The target is a MarR family transcriptional regulator from Bacillota.

Target sequence: MGAGTSAEEFFLKSINVESIFEFVERTDYLFLYSIKECVEKSDCHEGVYLSEVAEYMKLSIPETSKMVKSLENKGYIIWKLDEKKERTYLVLTNKAIELSNCQKEKMIEAYEKIISNIQEDDLEVTRCTLRKIRQLMEEIK

Starting binder: SDDDDESDPRYRALRRERREFSEKHGYPLDDDDESDEEFRRRMEERFPPVFAAFPFFGLLNRLLGRGPDVDAALREAFEAYRAAQ

Predicted complex (target, then binder):
């Protein structure tokens, strides 16, 4: 990176993540998203096994269960037992789904606000430059 | 650690899964004395690349003429995080 600013430092300091996460705290949102993604692949009839989420997120069982307790207390999930398989599983509540959708809409509004504050000529130059960079990367082999 | 959770069959199943999961992935079986605040802070620090990359991928998709696909942006950011583990 150049002498002034790393790319990571530039983007992290330029983005106010806390103001975007108005409806759901960012760590909670990530966890709820992960549950949603795992549900689509799970053999669990009603939801997703806790260990599947732990494996997906690269967390230990104790770490995952602490988050599960927190989310259950907030009414975002229902924590259940599959007695036949002797495994616990998670089901997203309607509250979590509704708040996650509101959070998604807030993120979309933030994107549109950023884009609307940039002149169309500048946006077009940016698009052309990004496409050119992609073409050059493909030529590198 | 509180063994009074023995009356809740969910915790019995969880303890069995913890043992099997720890053997498979190499996690320690010891309990931690971490406070709820320390845990929350550690979780927030564990995923910083995902939090930074997620908004950027969404904005980049919008710039390239794709609609704002928040789920796809988050999926891309999370896959990068998982690959780095």
């Amino acid at each position: 990176m150049g002498a002034g600013t790393s790319a990571e430092e530039f983007f992290l300091k330029s983005i106010n993540v806390e103001s975007i996460f108005e409806f759901v705290e960012r760590t909670d949102y990530l966890f709820l998203y992960s549950i949603k993604e795992c549900v689509e692949k799970s053999d669990c009839h009603e939801g997703v096994y806790l260990s599947e989420v732990a494996e997906y997120m690269k967390l230990s069982i104790p770490e995952t269960s602490k988050m599960v307790k927190s989310l259950e207390n907030k009414g975002y999930i229902i924590w259940k037992l599959d007695e036949k398989k002797e495994r616990t599983y998670l089901v997203l509540t309607n509250k979590a789904i509704e708040l996650s959708n509101c959070q998604k809409e807030k993120m979309i509004e933030a994107y549109e606000k950023i884009i609307s504050n940039i002149q169309e000529d500048d946006l077009e130059v940016t698009r052309c430059t990004l496409r050119k960079i992609r073409q050059l990367m493909e030529e590198i082999k | 650690s509180d063994d009074d959770d023995e009356s809740d069959p969910r915790y019995r199943a969880l303890r069995r899964e913890r043992r099997e999961f720890s053997e498979k992935h190499g996690y320690p079986l010891d309990d931690d004395d971490e406070s709820d605040e320390e845990f929350r802070r550690r979780m927030e620090e564990r995923f910083p690349p995902v939090f930074a990359a997620f908004p950027f991928f969404g904005l980049l998709n919008r710039l390239l003429g794709r609609g704002p696909d928040v789920d796809a942006a988050l999926r891309e950011a999370f896959e990068a995080y998982r690959a780095a583990q």

All structures and effects described here are predicted by a model rather than measured, and real binding may differ.

## Mutant 1: Arg82Thr

Arg82Thr, in the binder's third helix, leaves predicted binding unchanged. Arginine packs on the target's Tyr56 and hydrogen-bonds to its backbone, but brings a positive charge near target Lys58. Threonine simply rests against that lysine, so the lost bond and the relieved repulsion may cancel. The starting design remains the template, the best design so far.

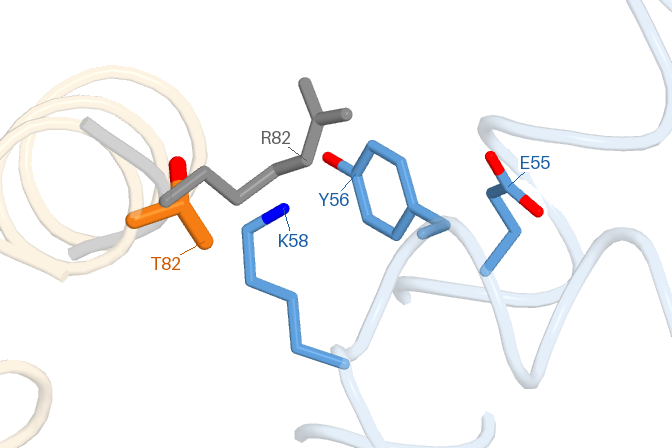
Arg82Thr near target Glu55, Tyr56 and Lys58, with the old side chain gray, the new one orange and target residues blue. The close-ups each come from a single predicted structure, whose polar contacts are dashed; some don't hold up in repeat predictions, and the text doesn't count them.

## Mutant 2: Gly58Leu

With Gly58Leu in the second helix, computed binding stays about level. Leucine packs against the target's Tyr111, which glycine only grazes, but the binder's Phe54 and Leu59 each lose a hydrophobic contact, perhaps offsetting the gain. The template keeps glycine.

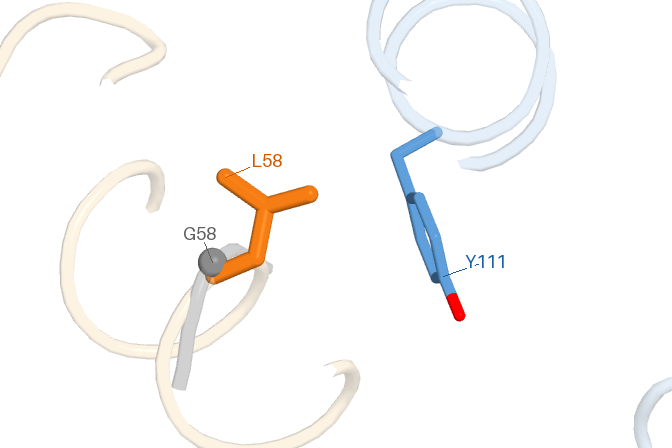
Gly58Leu beside target Tyr111.

## Mutant 3: Arg42Val

Arg42Val, also in the second helix, makes no real difference to predicted binding and is not kept. Arginine forms a salt bridge with the target's Glu63, while valine has no lasting partner. This charge pair seems dispensable, as solvent-exposed ones often are.

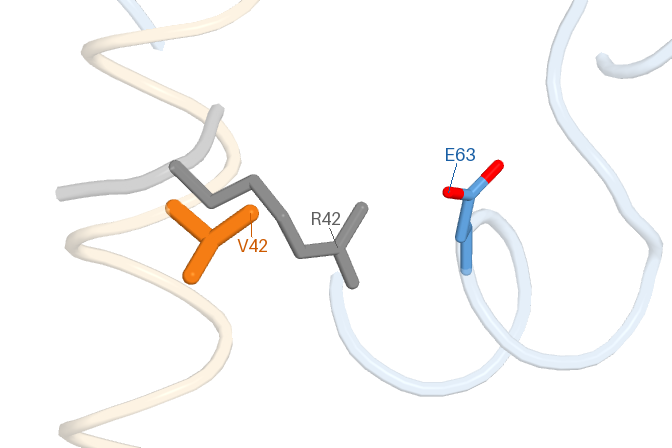
Arg42Val beside target Glu63.

## Mutant 4: Arg40Gln and Pro55Val

Combining Arg40Gln and Pro55Val in the second helix is expected to enhance affinity, and this mutant becomes the template. Glutamine gives up salt bridges to the target's Glu25 and Asp28 and a hydrogen bond to its Ser70, but also removes a positive charge near its Lys74. Valine packs on target Ile15, which proline hardly reaches, and restores a backbone NH to the helix. Either substitution could be responsible.

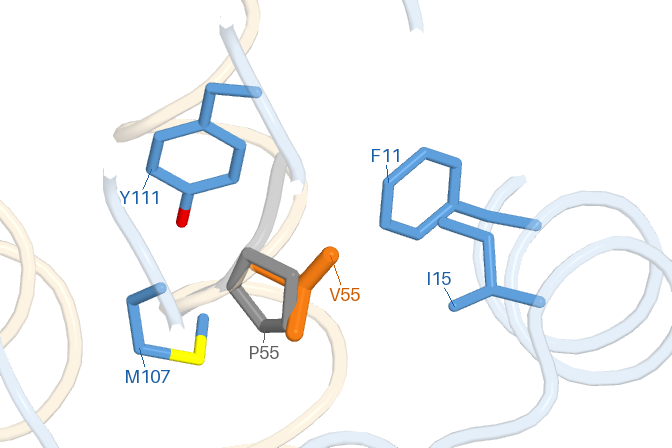
Pro55Val among target Phe11, Ile15, Met107 and Tyr111.

## Mutant 5: Leu14Ile and Phe51Gly

Computed binding goes down with Leu14Ile and Phe51Gly, so both are dropped. In the first helix, isoleucine keeps leucine's contacts with target Leu50, Ile61 and Trp79. In the second, glycine removes a ring that lay against target Phe21, Arg26 and Leu30. That lost packing is the likelier cause, though it is not tested alone.

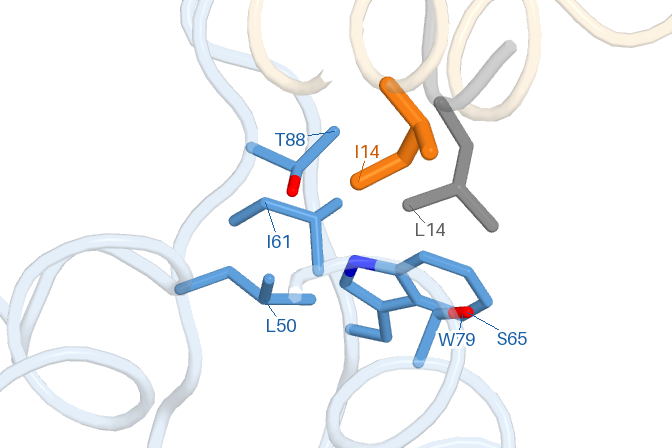
Leu14Ile among target Leu50, Ile61, Ser65, Trp79 and Thr88.

## Mutant 6: Gly58Phe

The Gly58Phe mutant is expected to be a stronger binder and is the new template. Phenylalanine packs on the target's Tyr111, where glycine offers almost nothing. The binder's Phe54 now meets that tyrosine too, and its Phe47 regains target Met57 and Leu59. An aromatic ring may suit Tyr111 better than leucine does, although leucine was tried on a different template.

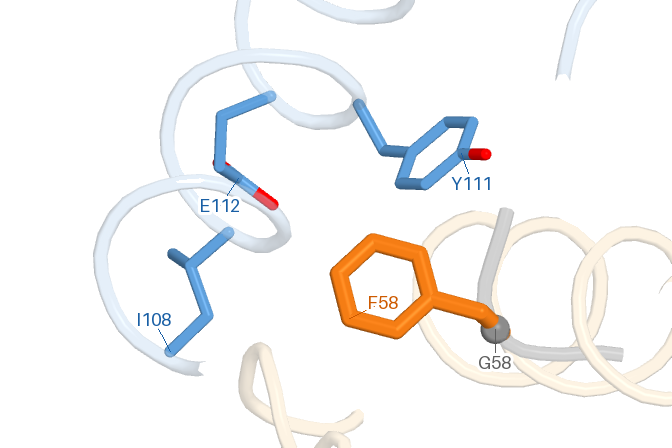
Gly58Phe near target Ile108, Tyr111 and Glu112.

## Mutant 7: Arg18Ile and Ala52Arg

Predicted binding is reduced by Arg18Ile together with Ala52Arg, and the template stands. Isoleucine preserves the first helix's packing on target Ile61 and Pro62. Arginine at 52, however, loosens the contact alanine makes with target Leu12. A long, charged side chain may fit poorly at this hydrophobic spot, but the two effects cannot be separated.

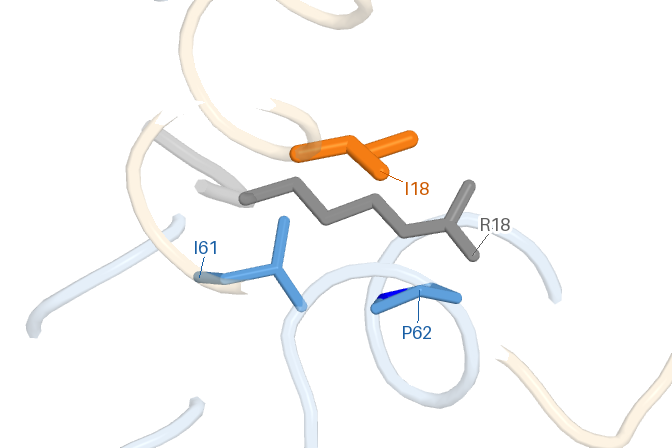
Arg18Ile beside target Ile61 and Pro62.

## Mutant 8: Val55Arg

Val55Arg is expected to give a weaker binder and is set aside. In the template, valine nestles among the target's Phe11, Ile15 and Tyr111. Arginine keeps only Ile15 and reaches toward target Val17, while the binder's Ala52, Phe54 and Phe56 each lose a contact. This nonpolar pocket seems to prefer a compact, uncharged occupant.

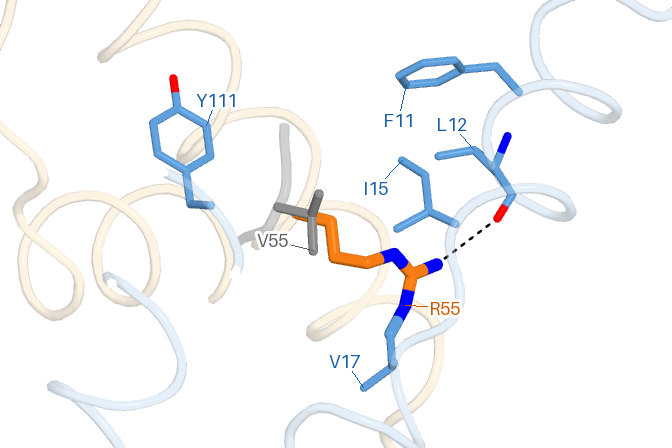
Val55Arg among target Phe11, Leu12, Ile15, Val17 and Tyr111.

## Mutant 9: Arg62Gly and Pro68Gly

Arg62Gly and Pro68Gly together leave computed binding much as it was, and neither is kept. Gone are arginine's salt bridge to target Glu112, its packing on target Ile115, and the loop proline's packing on target Ile108 and Glu112. The binder's Phe58 picks up target Met107 and Ile108, which may compensate.

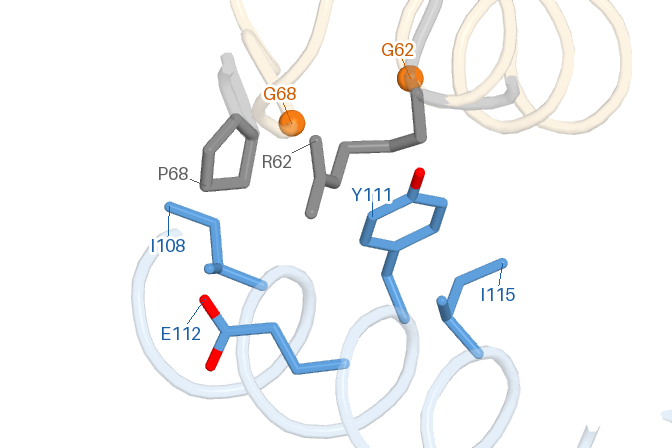
Arg62Gly and Pro68Gly near target Ile108, Tyr111, Glu112 and Ile115.

## Mutant 10: Phe21Gly

Predicted binding is essentially unchanged by Phe21Gly in the binder's first helix, so the template stays. The ring covers target Ala54, Glu55 and Ile61, and glycine replaces none of that. New hydrogen bonds, from binder Arg18 to target Ser65 and from binder Tyr27 to the backbone of target Ile61, may make up the difference.

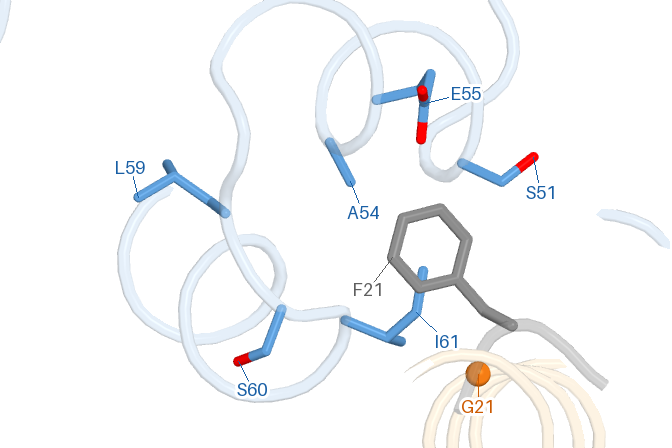
Phe21Gly near target Ser51, Ala54, Glu55, Leu59, Ser60 and Ile61.

## Mutant 11: Leu63Tyr and Asp71Asn

The mutant carrying Leu63Tyr and Asp71Asn is far inferior by the score and is discarded. Tyrosine adds packing on target Ile115, Leu123, Thr126, Arg127 and Leu130, but loses leucine's backbone hydrogen bond with Arg127, and binder Phe54 and Val55 slip off target Tyr111. In the third helix, neutral asparagine forfeits aspartate's salt bridges to target Lys36 and Lys104. The lost charge, the added bulk or both could be to blame.

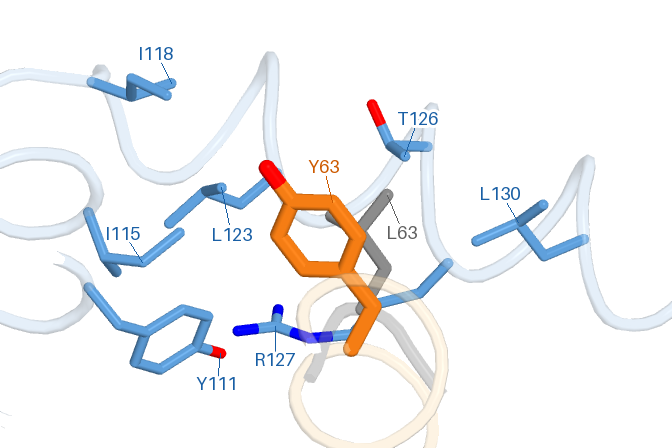
Leu63Tyr among target Tyr111, Ile115, Ile118, Leu123, Thr126, Arg127 and Leu130.

## Mutant 12: Arg10Gln and Leu59Tyr

With Arg10Gln and Leu59Tyr, computed binding goes down sharply, and neither is carried forward. Glutamine abandons arginine's packing on target Trp79 and Lys80 and its hydrogen bond to the Trp79 backbone, and neighboring first-helix contacts go too. Tyrosine trades target Ile115 for Tyr111 and Ile114, possibly crowding the second helix. Their separate shares are unknown.

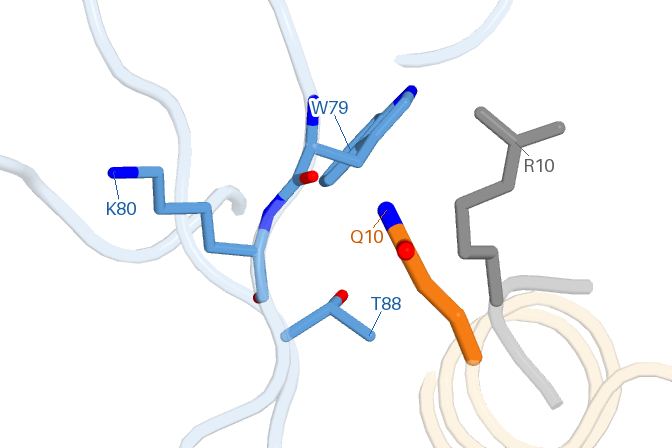
Arg10Gln near target Trp79, Lys80 and Thr88, with the old binder laid onto the new pose.

## Mutant 13: Glu17Lys and Leu63Val

Glu17Lys with Leu63Val is expected to bind about as well as the template, which is retained. Lysine loses glutamate's salt bridge to target Arg87 and its hydrogen bonds to target Ser51 and the Thr88 backbone. Valine keeps the backbone bond with target Arg127 and adds packing on target Thr126. Either that contact compensates, or the glutamate contributes little.

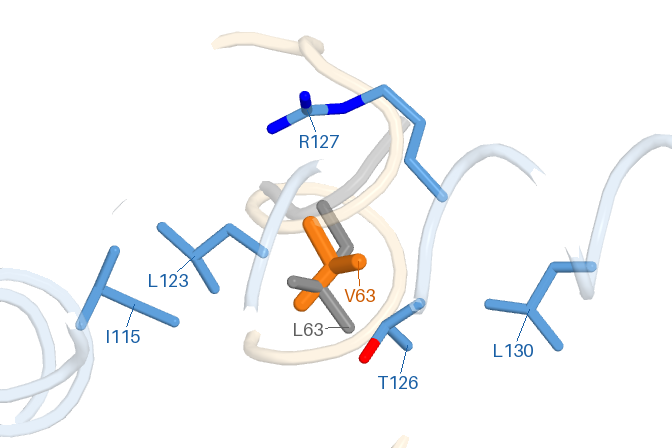
Leu63Val among target Ile115, Leu123, Thr126, Arg127 and Leu130.

## Mutant 14: Tyr11Met

Tyr11Met has no appreciable effect on predicted binding and is not adopted. The first-helix tyrosine leans on the target's Trp79, whereas methionine finds no stable contact. Nothing else shifts, suggesting that this aromatic pairing adds little.

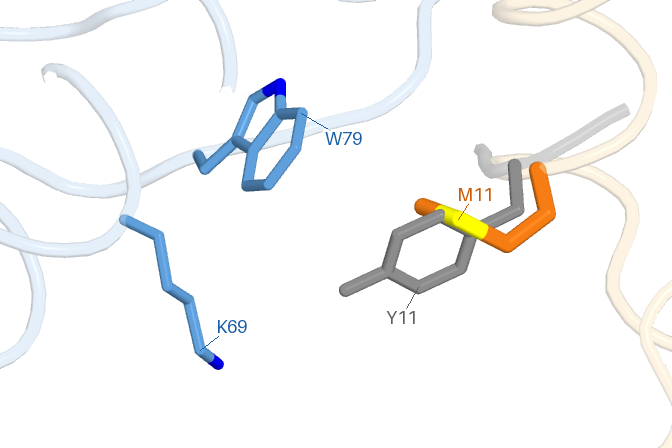
Tyr11Met near target Lys69 and Trp79.

## Mutant 15: Arg46Ser and Val50Ala

Arg46Ser plus Val50Ala is expected to reduce affinity greatly, so the template keeps both original residues. The shorter side chains lose arginine's salt bridge to target Glu63, its hydrogen bond to the backbone of target Lys58, and valine's packing on target Leu30. Between them, binder Phe47 lets go of target Met57 and Leu59. This stretch of the second helix may work as a unit, though neither substitution is tested alone.

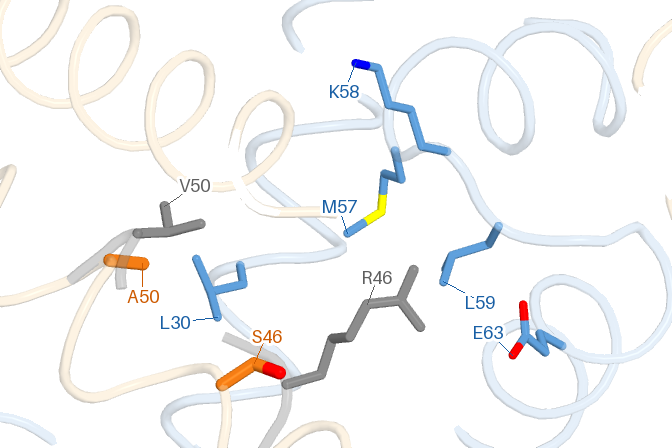
Arg46Ser and Val50Ala near target Leu30, Met57, Lys58, Leu59 and Glu63.

## Mutant 16: Glu17Tyr

Computed binding holds steady with Glu17Tyr, and the template is unchanged. Tyrosine replaces none of glutamate's bonds to target Ser51, Arg87 and Thr88, and binder Pro9, Arg10 and Tyr11 lose contacts too. Like the lysine mutant, this suggests that the first helix's polar network counts for little.

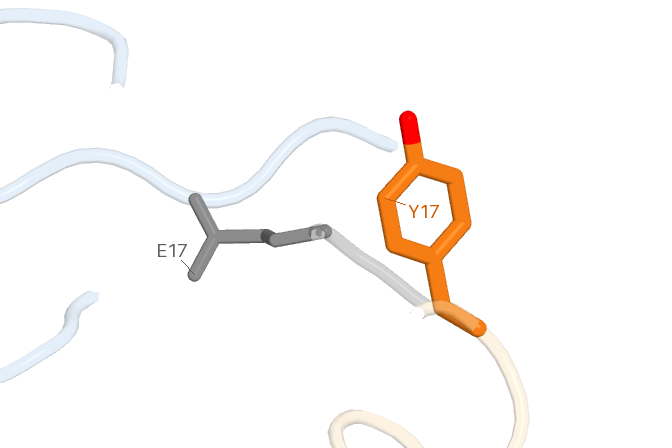
Glu17Tyr, with the old binder laid onto the new pose and no target residue close enough to be drawn.

## Mutant 17: Leu63Val

On its own, Leu63Val leaves predicted binding where it was and is not kept. Valine again retains the backbone bond with target Arg127 and touches target Thr126. With no gain here, it is unlikely to have masked a cost of Glu17Lys earlier.

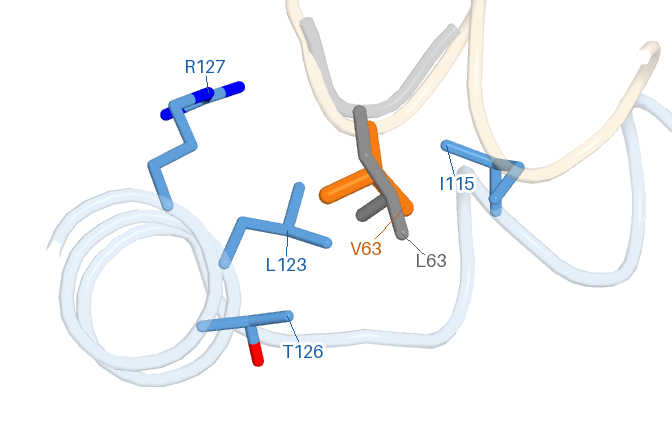
Leu63Val near target Ile115, Leu123, Thr126 and Arg127.

## What this target wants

The best design is mutant 6, which carries Arg40Gln, Pro55Val and Gly58Phe. Its modelled interface is confident, and its predicted binding is far better than that of the starting design.

Final binder: SDDDDESDPRYRALRRERREFSEKHGYPLDDDDESDEEFQRRMEERFPPVFAAFVFFFLLNRLLGRGPDVDAALREAFEAYRAAQ

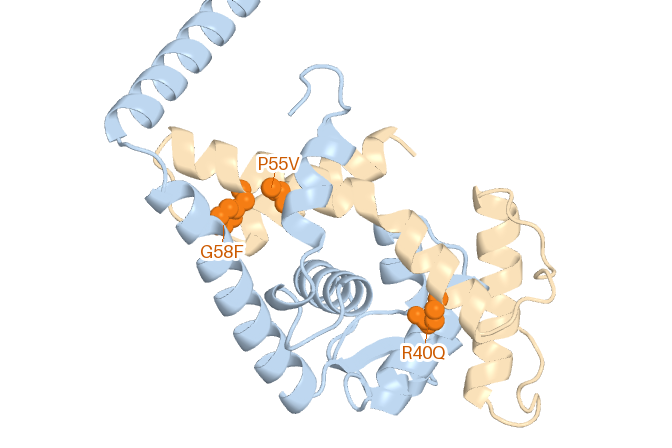
The final complex, with the target pale blue, the binder pale orange and the side chains that differ from the start as orange spheres.

The predictions favor close hydrophobic packing along the binder's second helix. The clearest preferences, each backed by a single substitution, are phenylalanine at 58 against target Tyr111 and a compact nonpolar residue such as valine at 55, facing target Phe11, Ile15 and Tyr111.

Paired substitutions give less certain support for keeping the binder's Arg46 near target Glu63, its Val50 and Phe51 on target Leu30, a small residue at 52, and a negative charge at 71 between target Lys36 and Lys104. Moderate aliphatic side chains look safest at binder positions 59 and 63. Binder positions 11, 17, 21, 42 and 82 tolerate the replacements tried, despite their visible contacts.

The predictions argue against arginine at 55 and, more tentatively, against arginine at 52, tyrosine at 59 or 63, and trimming the side chains at 46, 50 and 51.